The starting design was a helical minibinder of 66 residues that laid its second and third helices against an HPt domain-containing protein from unclassified Betaproteobacteria. All structures and binding effects described here were computed, not measured.

Target sequence: MNPVQLDRELIDEIKQVERVTGQSNLFSGFVSQLEGSLAEFRPTFSDCVARGDTNGAARAAHTLLGACRQLGARELSDLFAAIEGSAKAGDYAEAQRKFDAGAQLIAQSLEALKRA

Starting binder sequence: SKEILKELLEEAKNVPADEVQEFLQEVFRLGIEISALESEEAEEELRKVFREILRKIREIFEEKQQ

The predicted pose of the binder on its target:
Amino acid sequence: MNPVQLDRELIDEIKQVERVTGQSNLFSGFVSQLEGSLAEFRPTFSDCVARGDTNGAARAAHTLLGACRQLGARELSDLFAAIEGSAKAGDYAEAQRKFDAGAQLIAQSLEALKRA
Amino acid sequence: SKEILKELLEEAKNVPADEVQEFLQEVFRLGIEISALESEEAEEELRKVFREILRKIREIFEEKQQ
């Protein structure tokens, strides 16, 4: 199994802030926020689709794209870019299939972030 | 959005040590919200500002240790 790709320079910068400030949970807090956002994606997206809120559905995917980029989880950001693309094309079933098919990548990425 | 980011940079200069974690977690959460509303250019600027805030806080607290 290939290791998940992370932005190690960013993670190291966050760890240095932890060291000099004594705040040992800064990085783990960011990971918890991302994990929460990931857990909320499917119900948020499904609600937008059910309501006919096409802009909201695409925005939900874009929000996760941005969150993943901000924490340096490149493979997850690529996943949500693909999901956003399907949502913008109006193919919501494909967007949801891509999210569900990404479950192992999501779990592996969160594990890698938690061990970083 | 640009004005919010500049205000965060200025606020970072004065964050007490026991508030750094909460401050940076709020900056991170705000960044996620701004990403949902902004262009790819704004998202890139946001990532730069986040790294600048990290650097500023590190520098301030490194000076306090000396």
């Amino acid at each position: 199994m290939n290791p998940v790709q992370l932005d190690r320079e960013l993670i190291d910068e966050i760890k240095q802030v932890e060291r000099v400030t004594g705040q040992s949970n800064l990085f783990s807090g960011f990971v918890s926020q991302l994990e929460g956002s990931l857990a909320e994606f499917r119900p948020t997206f499904s609600d937008c689709v059910a309501r006919g809120d096409t802009n909201g559905a695409a925005r939900a995917a874009h929000t996760l794209l941005g969150a993943c980029r901000q924490l340096g989880a490149r493979e997850l950001s690529d996943l949500f870019a693909a999901i956003e693309g399907s949502a913008k094309a109006g193919d919501y079933a494909e967007a949801q299939r891509k999210f569900d098919a990404g479950a192992q990548l999501i779990a592996q990425s969160l594990e890698a972030l938690k061990r970083a | 959005s640009k004005e919010i980011l500049k205000e965060l940079l200025e606020e970072a200069k004065n964050v007490p040590a026991d508030e750094v974690q909460e401050f940076l977690q709020e900056v991170f959460r705000l960044g996620i919200e701004i990403s949902a509303l902004e262009s790819e250019e704004a998202e890139e600027e946001l990532r730069k500002v986040f790294r600048e805030i990290l650097r500023k806080i590190r520098e301030i607290f490194e000076e306090k240790q000396q």

Binder Leu24, Phe28 and Phe50 gathered around target Phe30. Along helix 3, binder Glu40, Glu43 and Arg47 lay near target Arg69, while binder Phe61 rested on target Val20 and Thr21. Each variant introduced mutations into the template, the best binder so far, and these were carried forward only if predicted binding improved.

## Variant 1: positions 35 and 51

With aspartate in place of Ser35 and lysine in place of Arg51, the modelled complex seemed more loosely bound. Asp35 still hydrogen-bonded to target His62. Lys51 kept the salt bridge to target Asp7 but ceded target Glu13 to binder Arg58. Neither mutation could be blamed alone.

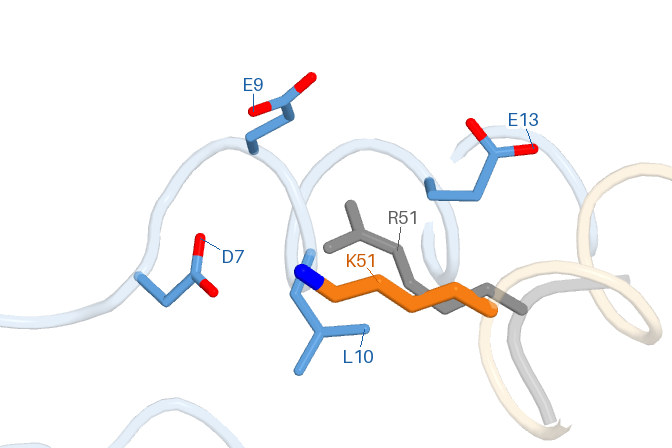
Lysine (orange) in place of Arg51 (gray), with target Asp7, Leu10 and Glu13 (blue). Throughout, dashed lines are the polar contacts of just the one model drawn; the text goes by what most predictions agree on, which may be fewer bonds.

## Variant 2: position 50

The predicted outcome for histidine in place of Phe50 was a large loss relative to the template. This helix 3 residue lost its packing against target Phe30 and only grazed target Gln70. The smaller, more polar ring probably suited this hydrophobic patch poorly.

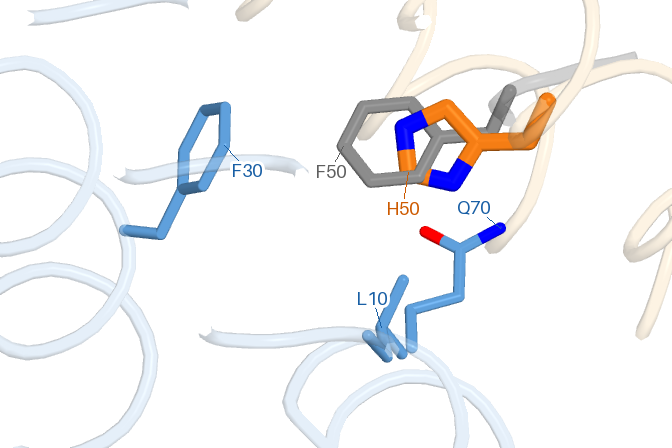
Histidine in place of Phe50, with target Leu10, Phe30 and Gln70.

## Variant 3: position 61

Against the template, lysine in place of Phe61 lost on predicted affinity. Near the end of helix 3, lysine retained contact with target Val20 but not Thr21, suggesting that a flexible, charged chain covered this surface less well.

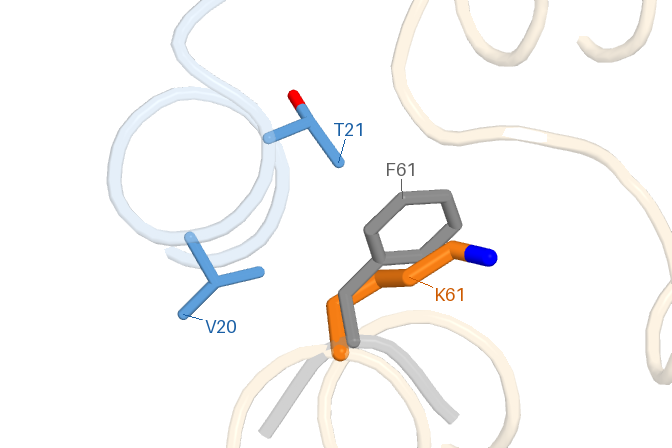
Lysine in place of Phe61, with target Val20 and Thr21.

## Variant 4: position 51

With proline in place of Arg51, the modelled complex seemed about as tightly bound. Salt bridges to target Asp7 and Glu13 disappeared, as did packing against target Leu10. A new bridge from binder Arg58 to target Glu13 may have compensated, although the contacts did not explain why a helix-breaking residue was tolerated.

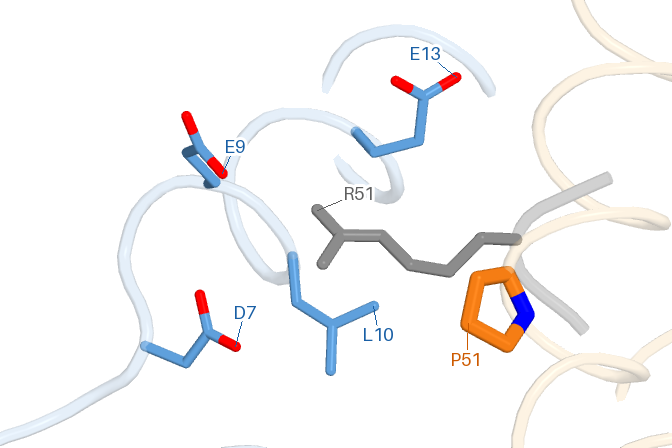
Proline in place of Arg51, with target Asp7, Leu10 and Glu13.

## Variant 5: position 61

The computed outcome for glutamine in place of Phe61 was essentially no change. Unlike lysine, glutamine preserved packing against both target Val20 and Thr21. Covering this pair apparently mattered more than having an aromatic ring.

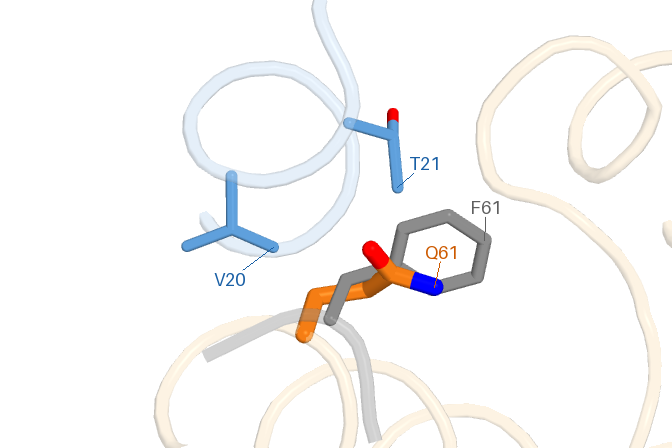
Glutamine in place of Phe61, with target Val20 and Thr21.

## Variant 6: positions 47 and 58

The variant with histidine in place of Arg47 and glycine in place of Arg58 lost on predicted affinity. His47 stayed against target Arg69 without the like-charge pairing, but Gly58 gave up packing against target Gln16 and Val20. That loss, or glycine's tendency to loosen helices, may have outweighed any electrostatic relief.

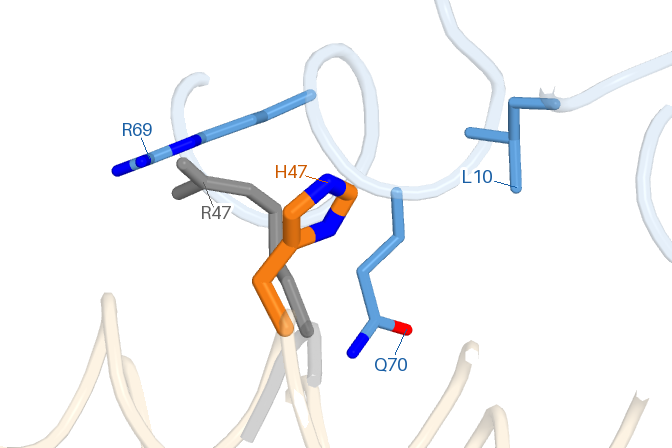
Histidine in place of Arg47, with target Arg69 and Gln70.

## Variant 7: positions 17 and 28

With tyrosine in place of Ala17 and leucine in place of Phe28, predicted binding was looser. On helix 2, Tyr17 added packing and a hydrogen bond to target Thr21. Leu28 still reached target Phe30 and Gln70, but no longer Gln33 or Leu71. Its smaller size was a plausible, though not isolated, cause.

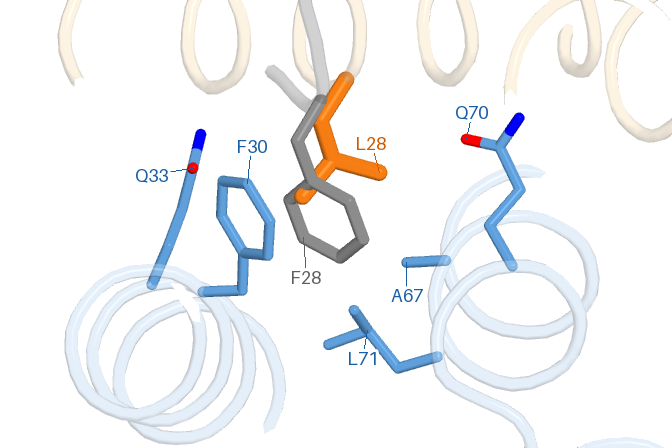
Leucine in place of Phe28, with target Phe30, Gln33, Gln70 and Leu71.

## Variant 8: position 24

The predicted outcome for phenylalanine in place of Leu24 was neutral. Both side chains packed against target Leu26 and Phe30, so this site appeared to accept a somewhat larger hydrophobic group without rewarding it.

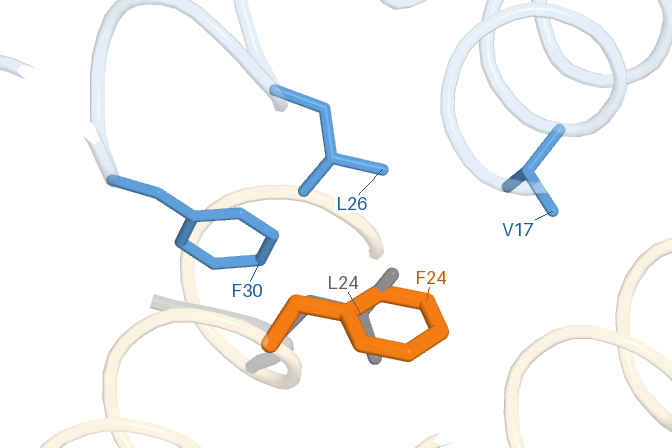
Phenylalanine in place of Leu24, with target Leu26 and Phe30.

## Variant 9: positions 24 and 31

Against the template, tryptophan in place of Leu24 with histidine in place of Gly31 lost heavily on predicted affinity. Leu24 had nestled against target Leu26 and Phe30, and Gly31 had skimmed target Gln70. The added bulk may have crowded the interface, but the variant could not be placed reliably enough to tell.

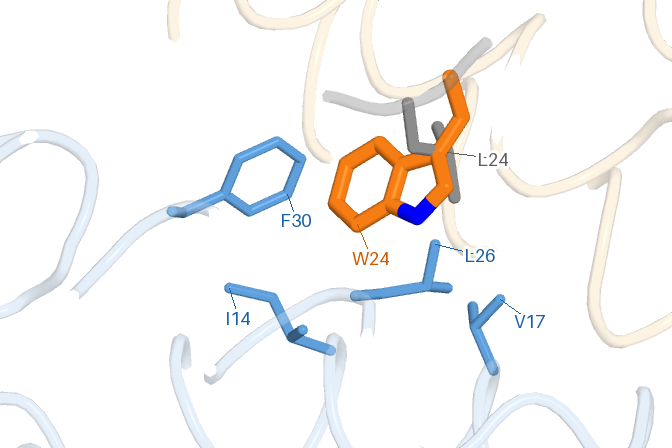
Tryptophan in place of Leu24, with target Ile14, Val17, Leu26 and Phe30.

## Variant 10: positions 18 and 29

With glutamate in place of Asp18 and lysine in place of Arg29, the modelled complex seemed about as tightly bound. Both mutations conserved charge at the interface's edge, where old and new residues only brushed target Gln23 and Gln33, respectively.

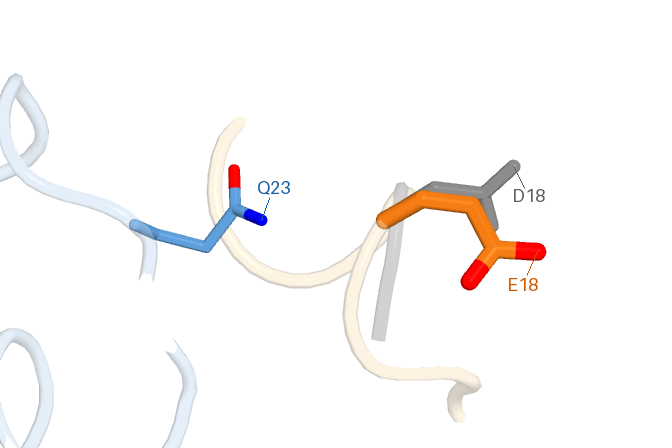
Glutamate in place of Asp18, with target Gln23.

## Variant 11: positions 17 and 40

The computed outcome for glutamate in place of Ala17 and histidine in place of Glu40 was a draw. Position 17 lost its backbone hydrogen bond to target Gln23, and His40 exchanged the salt bridge to target Arg69 for a hydrogen bond. Neither original interaction appeared essential.

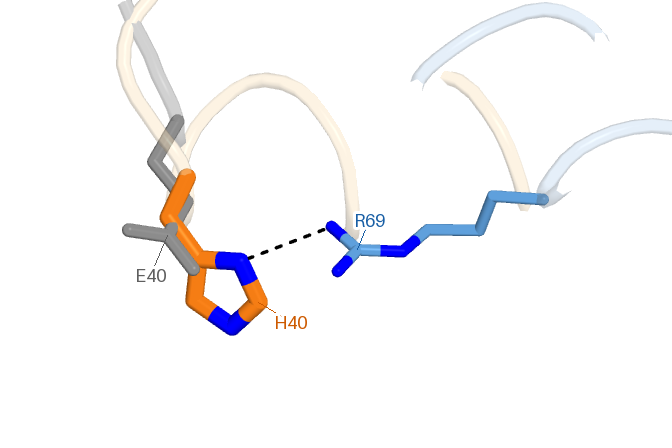
Histidine in place of Glu40, with target Arg69.

## Variant 12: position 47

Against the template, tryptophan in place of Arg47 won on predicted affinity. Arginine had lain beside the similarly charged target Arg69, whereas tryptophan packed against target Gly66, Ala67 and Gln70. The broad, neutral ring probably both relieved repulsion and covered a surface left open by small side chains. In the adjusted pose, binder Gln21 also gained hydrogen bonds to the backbone of target Asn25 and Leu26. This variant became the template.

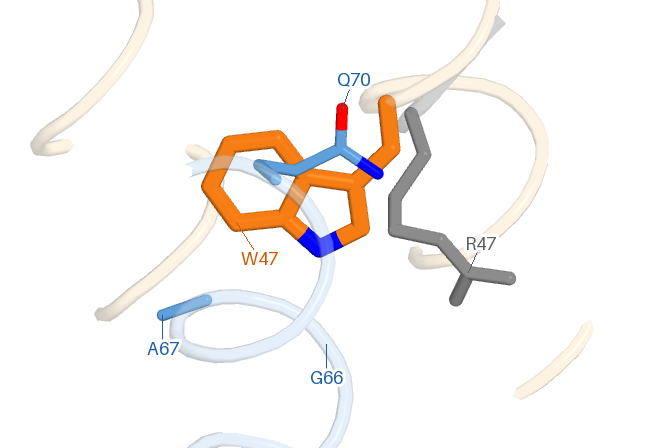
Tryptophan in place of Arg47, with target Gly66, Ala67 and Gln70 and the old binder superposed on the new pose.

## Variant 13: positions 18 and 40

With leucine in place of Asp18 and arginine in place of Glu40, predicted binding was about as tight. Leu18 remained peripheral. In the new template, Glu40 paired with target Lys88 while lying near target Glu84. Arg40 reversed this arrangement, so attraction and repulsion probably just traded places.

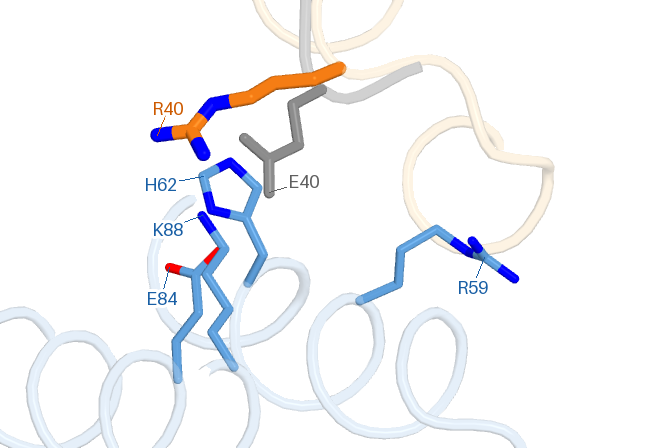
Arginine in place of Glu40, with target His62, Glu84 and Lys88.

## Variant 14: positions 18 and 43

The predicted outcome for glutamate in place of Asp18 and serine in place of Glu43 was a gain. Glu18 still scarcely met target Gln23, while Ser43 surrendered a salt bridge to target Arg59 and most contact with target His62. These contacts did not explain the improvement, and neither mutation was tested alone. Both joined Trp47 in the template.

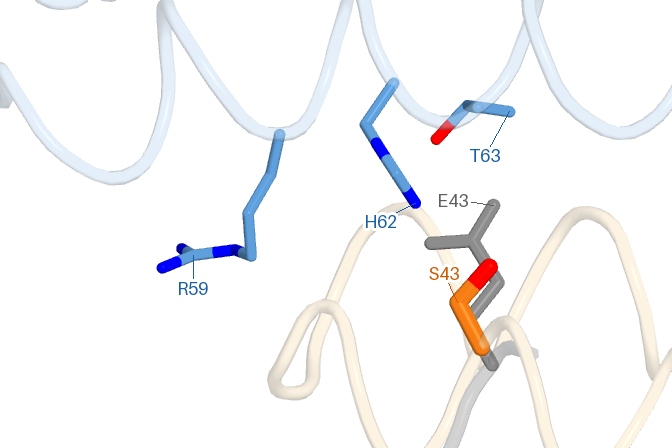
Serine in place of Glu43, with target Arg59, His62 and Thr63.

## Variant 15: positions 47 and 51

The variant with glutamine in place of Trp47 and phenylalanine in place of Arg51 lost heavily on predicted affinity. Gln47 left the tryptophan's patch for target Arg69. Phe51 packed against target Glu9, Leu10 and Glu13 but lacked arginine's salt bridge and hydrogen bonds. The earlier tolerance of Pro51 made tryptophan's removal the likelier cause, although the template had since changed.

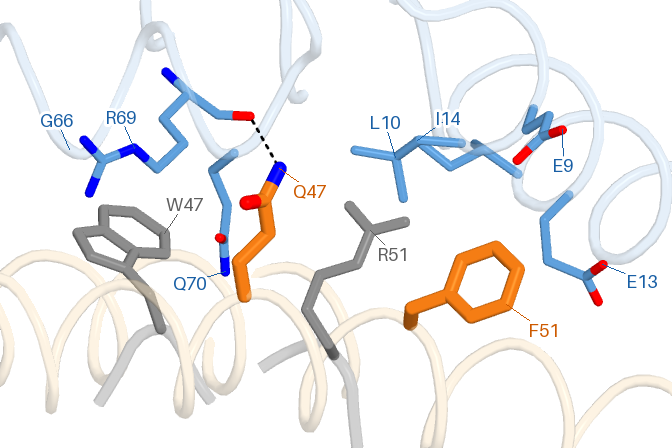
Glutamine in place of Trp47 and phenylalanine in place of Arg51, with target Leu10, Glu13, Arg69 and Gln70.

## Variant 16: position 21

With glutamate in place of Gln21, the modelled complex seemed about as tightly bound. Lacking the amide donor, Glu21 lost the hydrogen bonds to the backbone of target Asn25 and Leu26, yet packed against target Gln23 and Asn25. Those bonds apparently contributed little overall.

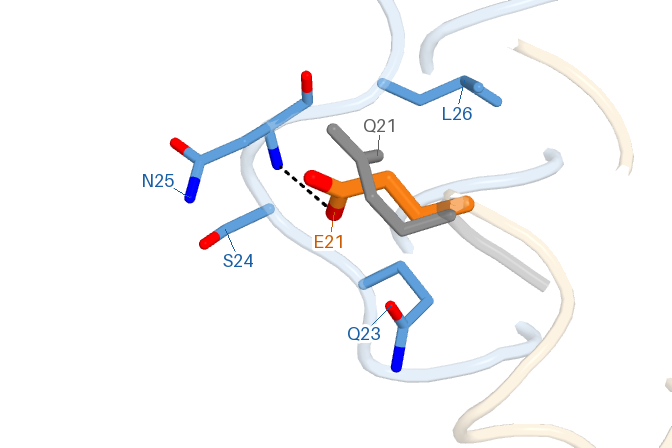
Glutamate in place of Gln21, with target Gln23, Asn25 and Leu26.

## Variant 17: positions 47 and 65

The computed outcome for arginine in place of Trp47 and glutamate in place of Gln65 was a large loss. Arg47 abandoned target Gly66, Ala67 and Gln70 and again faced the positive charge of target Arg69. Glu65 lost a hydrogen bond to the backbone of target Val20. The result agreed with tryptophan's earlier benefit, though both mutations may have contributed.

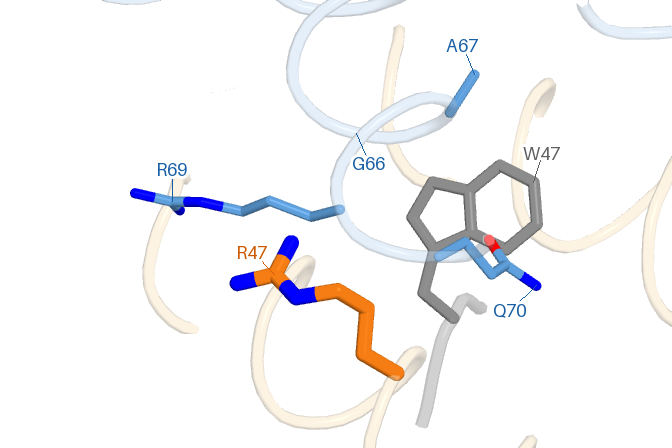
Arginine in place of Trp47, with target Gly66, Ala67, Arg69 and Gln70.

## Variant 18: position 9

Against the template, methionine in place of Leu9 roughly tied on predicted affinity. Neither side chain on helix 1 made lasting contact with the target, which probably explained why this conservative exchange mattered little.

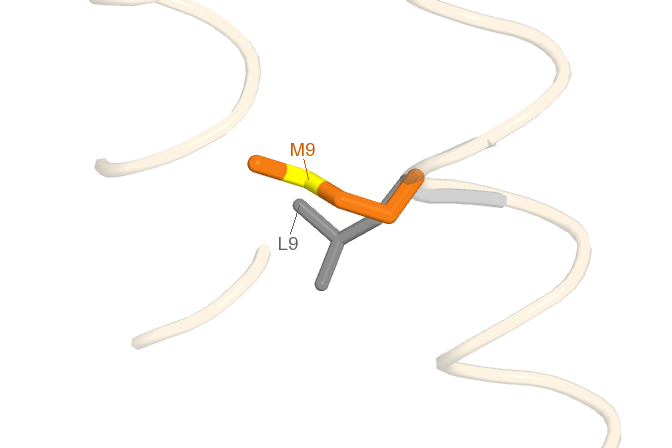
Methionine in place of Leu9, with no target residue near enough to show.

## Variant 19: positions 24 and 65

With tyrosine in place of Leu24 and aspartate in place of Gln65, the modelled complex seemed far more loosely bound. Tyr24 still packed against target Leu26 and Phe30, while Asp65 lost the hydrogen bond to target Val20. A hydroxyl in a hydrophobic site, an acid unable to donate that bond, or both could have been responsible.

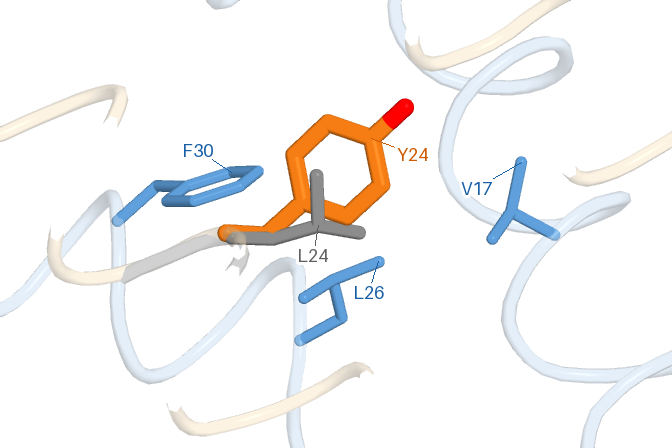
Tyrosine in place of Leu24, with target Val17, Leu26 and Phe30.

## The resulting design

Variant 14 was the best overall, carrying glutamate in place of Asp18, serine in place of Glu43 and tryptophan in place of Arg47. It was predicted to bind far better than the starting design, through a confidently modelled interface.

Final binder sequence: SKEILKELLEEAKNVPAEEVQEFLQEVFRLGIEISALESEEASEELWKVFREILRKIREIFEEKQQ

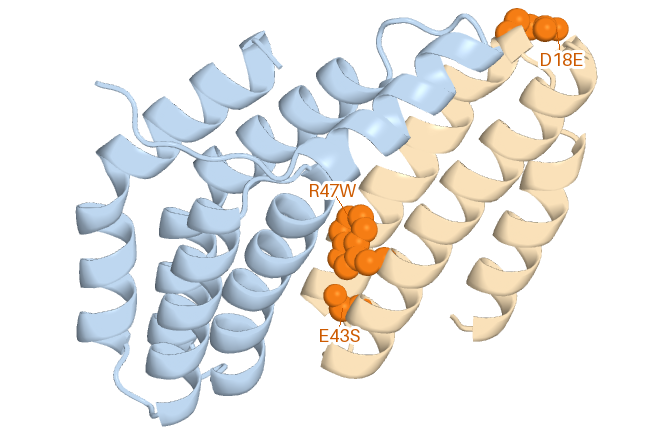
The final complex, with the target pale blue, the binder pale orange and side chains that differ from the start as orange spheres.

The predictions favored a hydrophobic centre, with binder Leu24, Phe28 and Phe50 around target Phe30, and binder Trp47 over target Gly66, Ala67 and Gln70. Position 24 also accepted phenylalanine, and position 61 accepted phenylalanine or glutamine, each spanning target Val20 and Thr21. A small polar residue at 43, an aromatic ring at 28 and a hydrogen-bond donor at 65 were supported only by paired mutations. Binder positions 9, 18, 21 and 40 tolerated the replacements tried, and individual salt bridges were poor guides to predicted affinity.

The predictions most clearly disfavored histidine at 50, lysine at 61 and arginine at 47. Less conclusively, they argued against glutamine at 47, glycine at 58, acids at 65, tyrosine at 24, and added bulk at 24 and 31 together.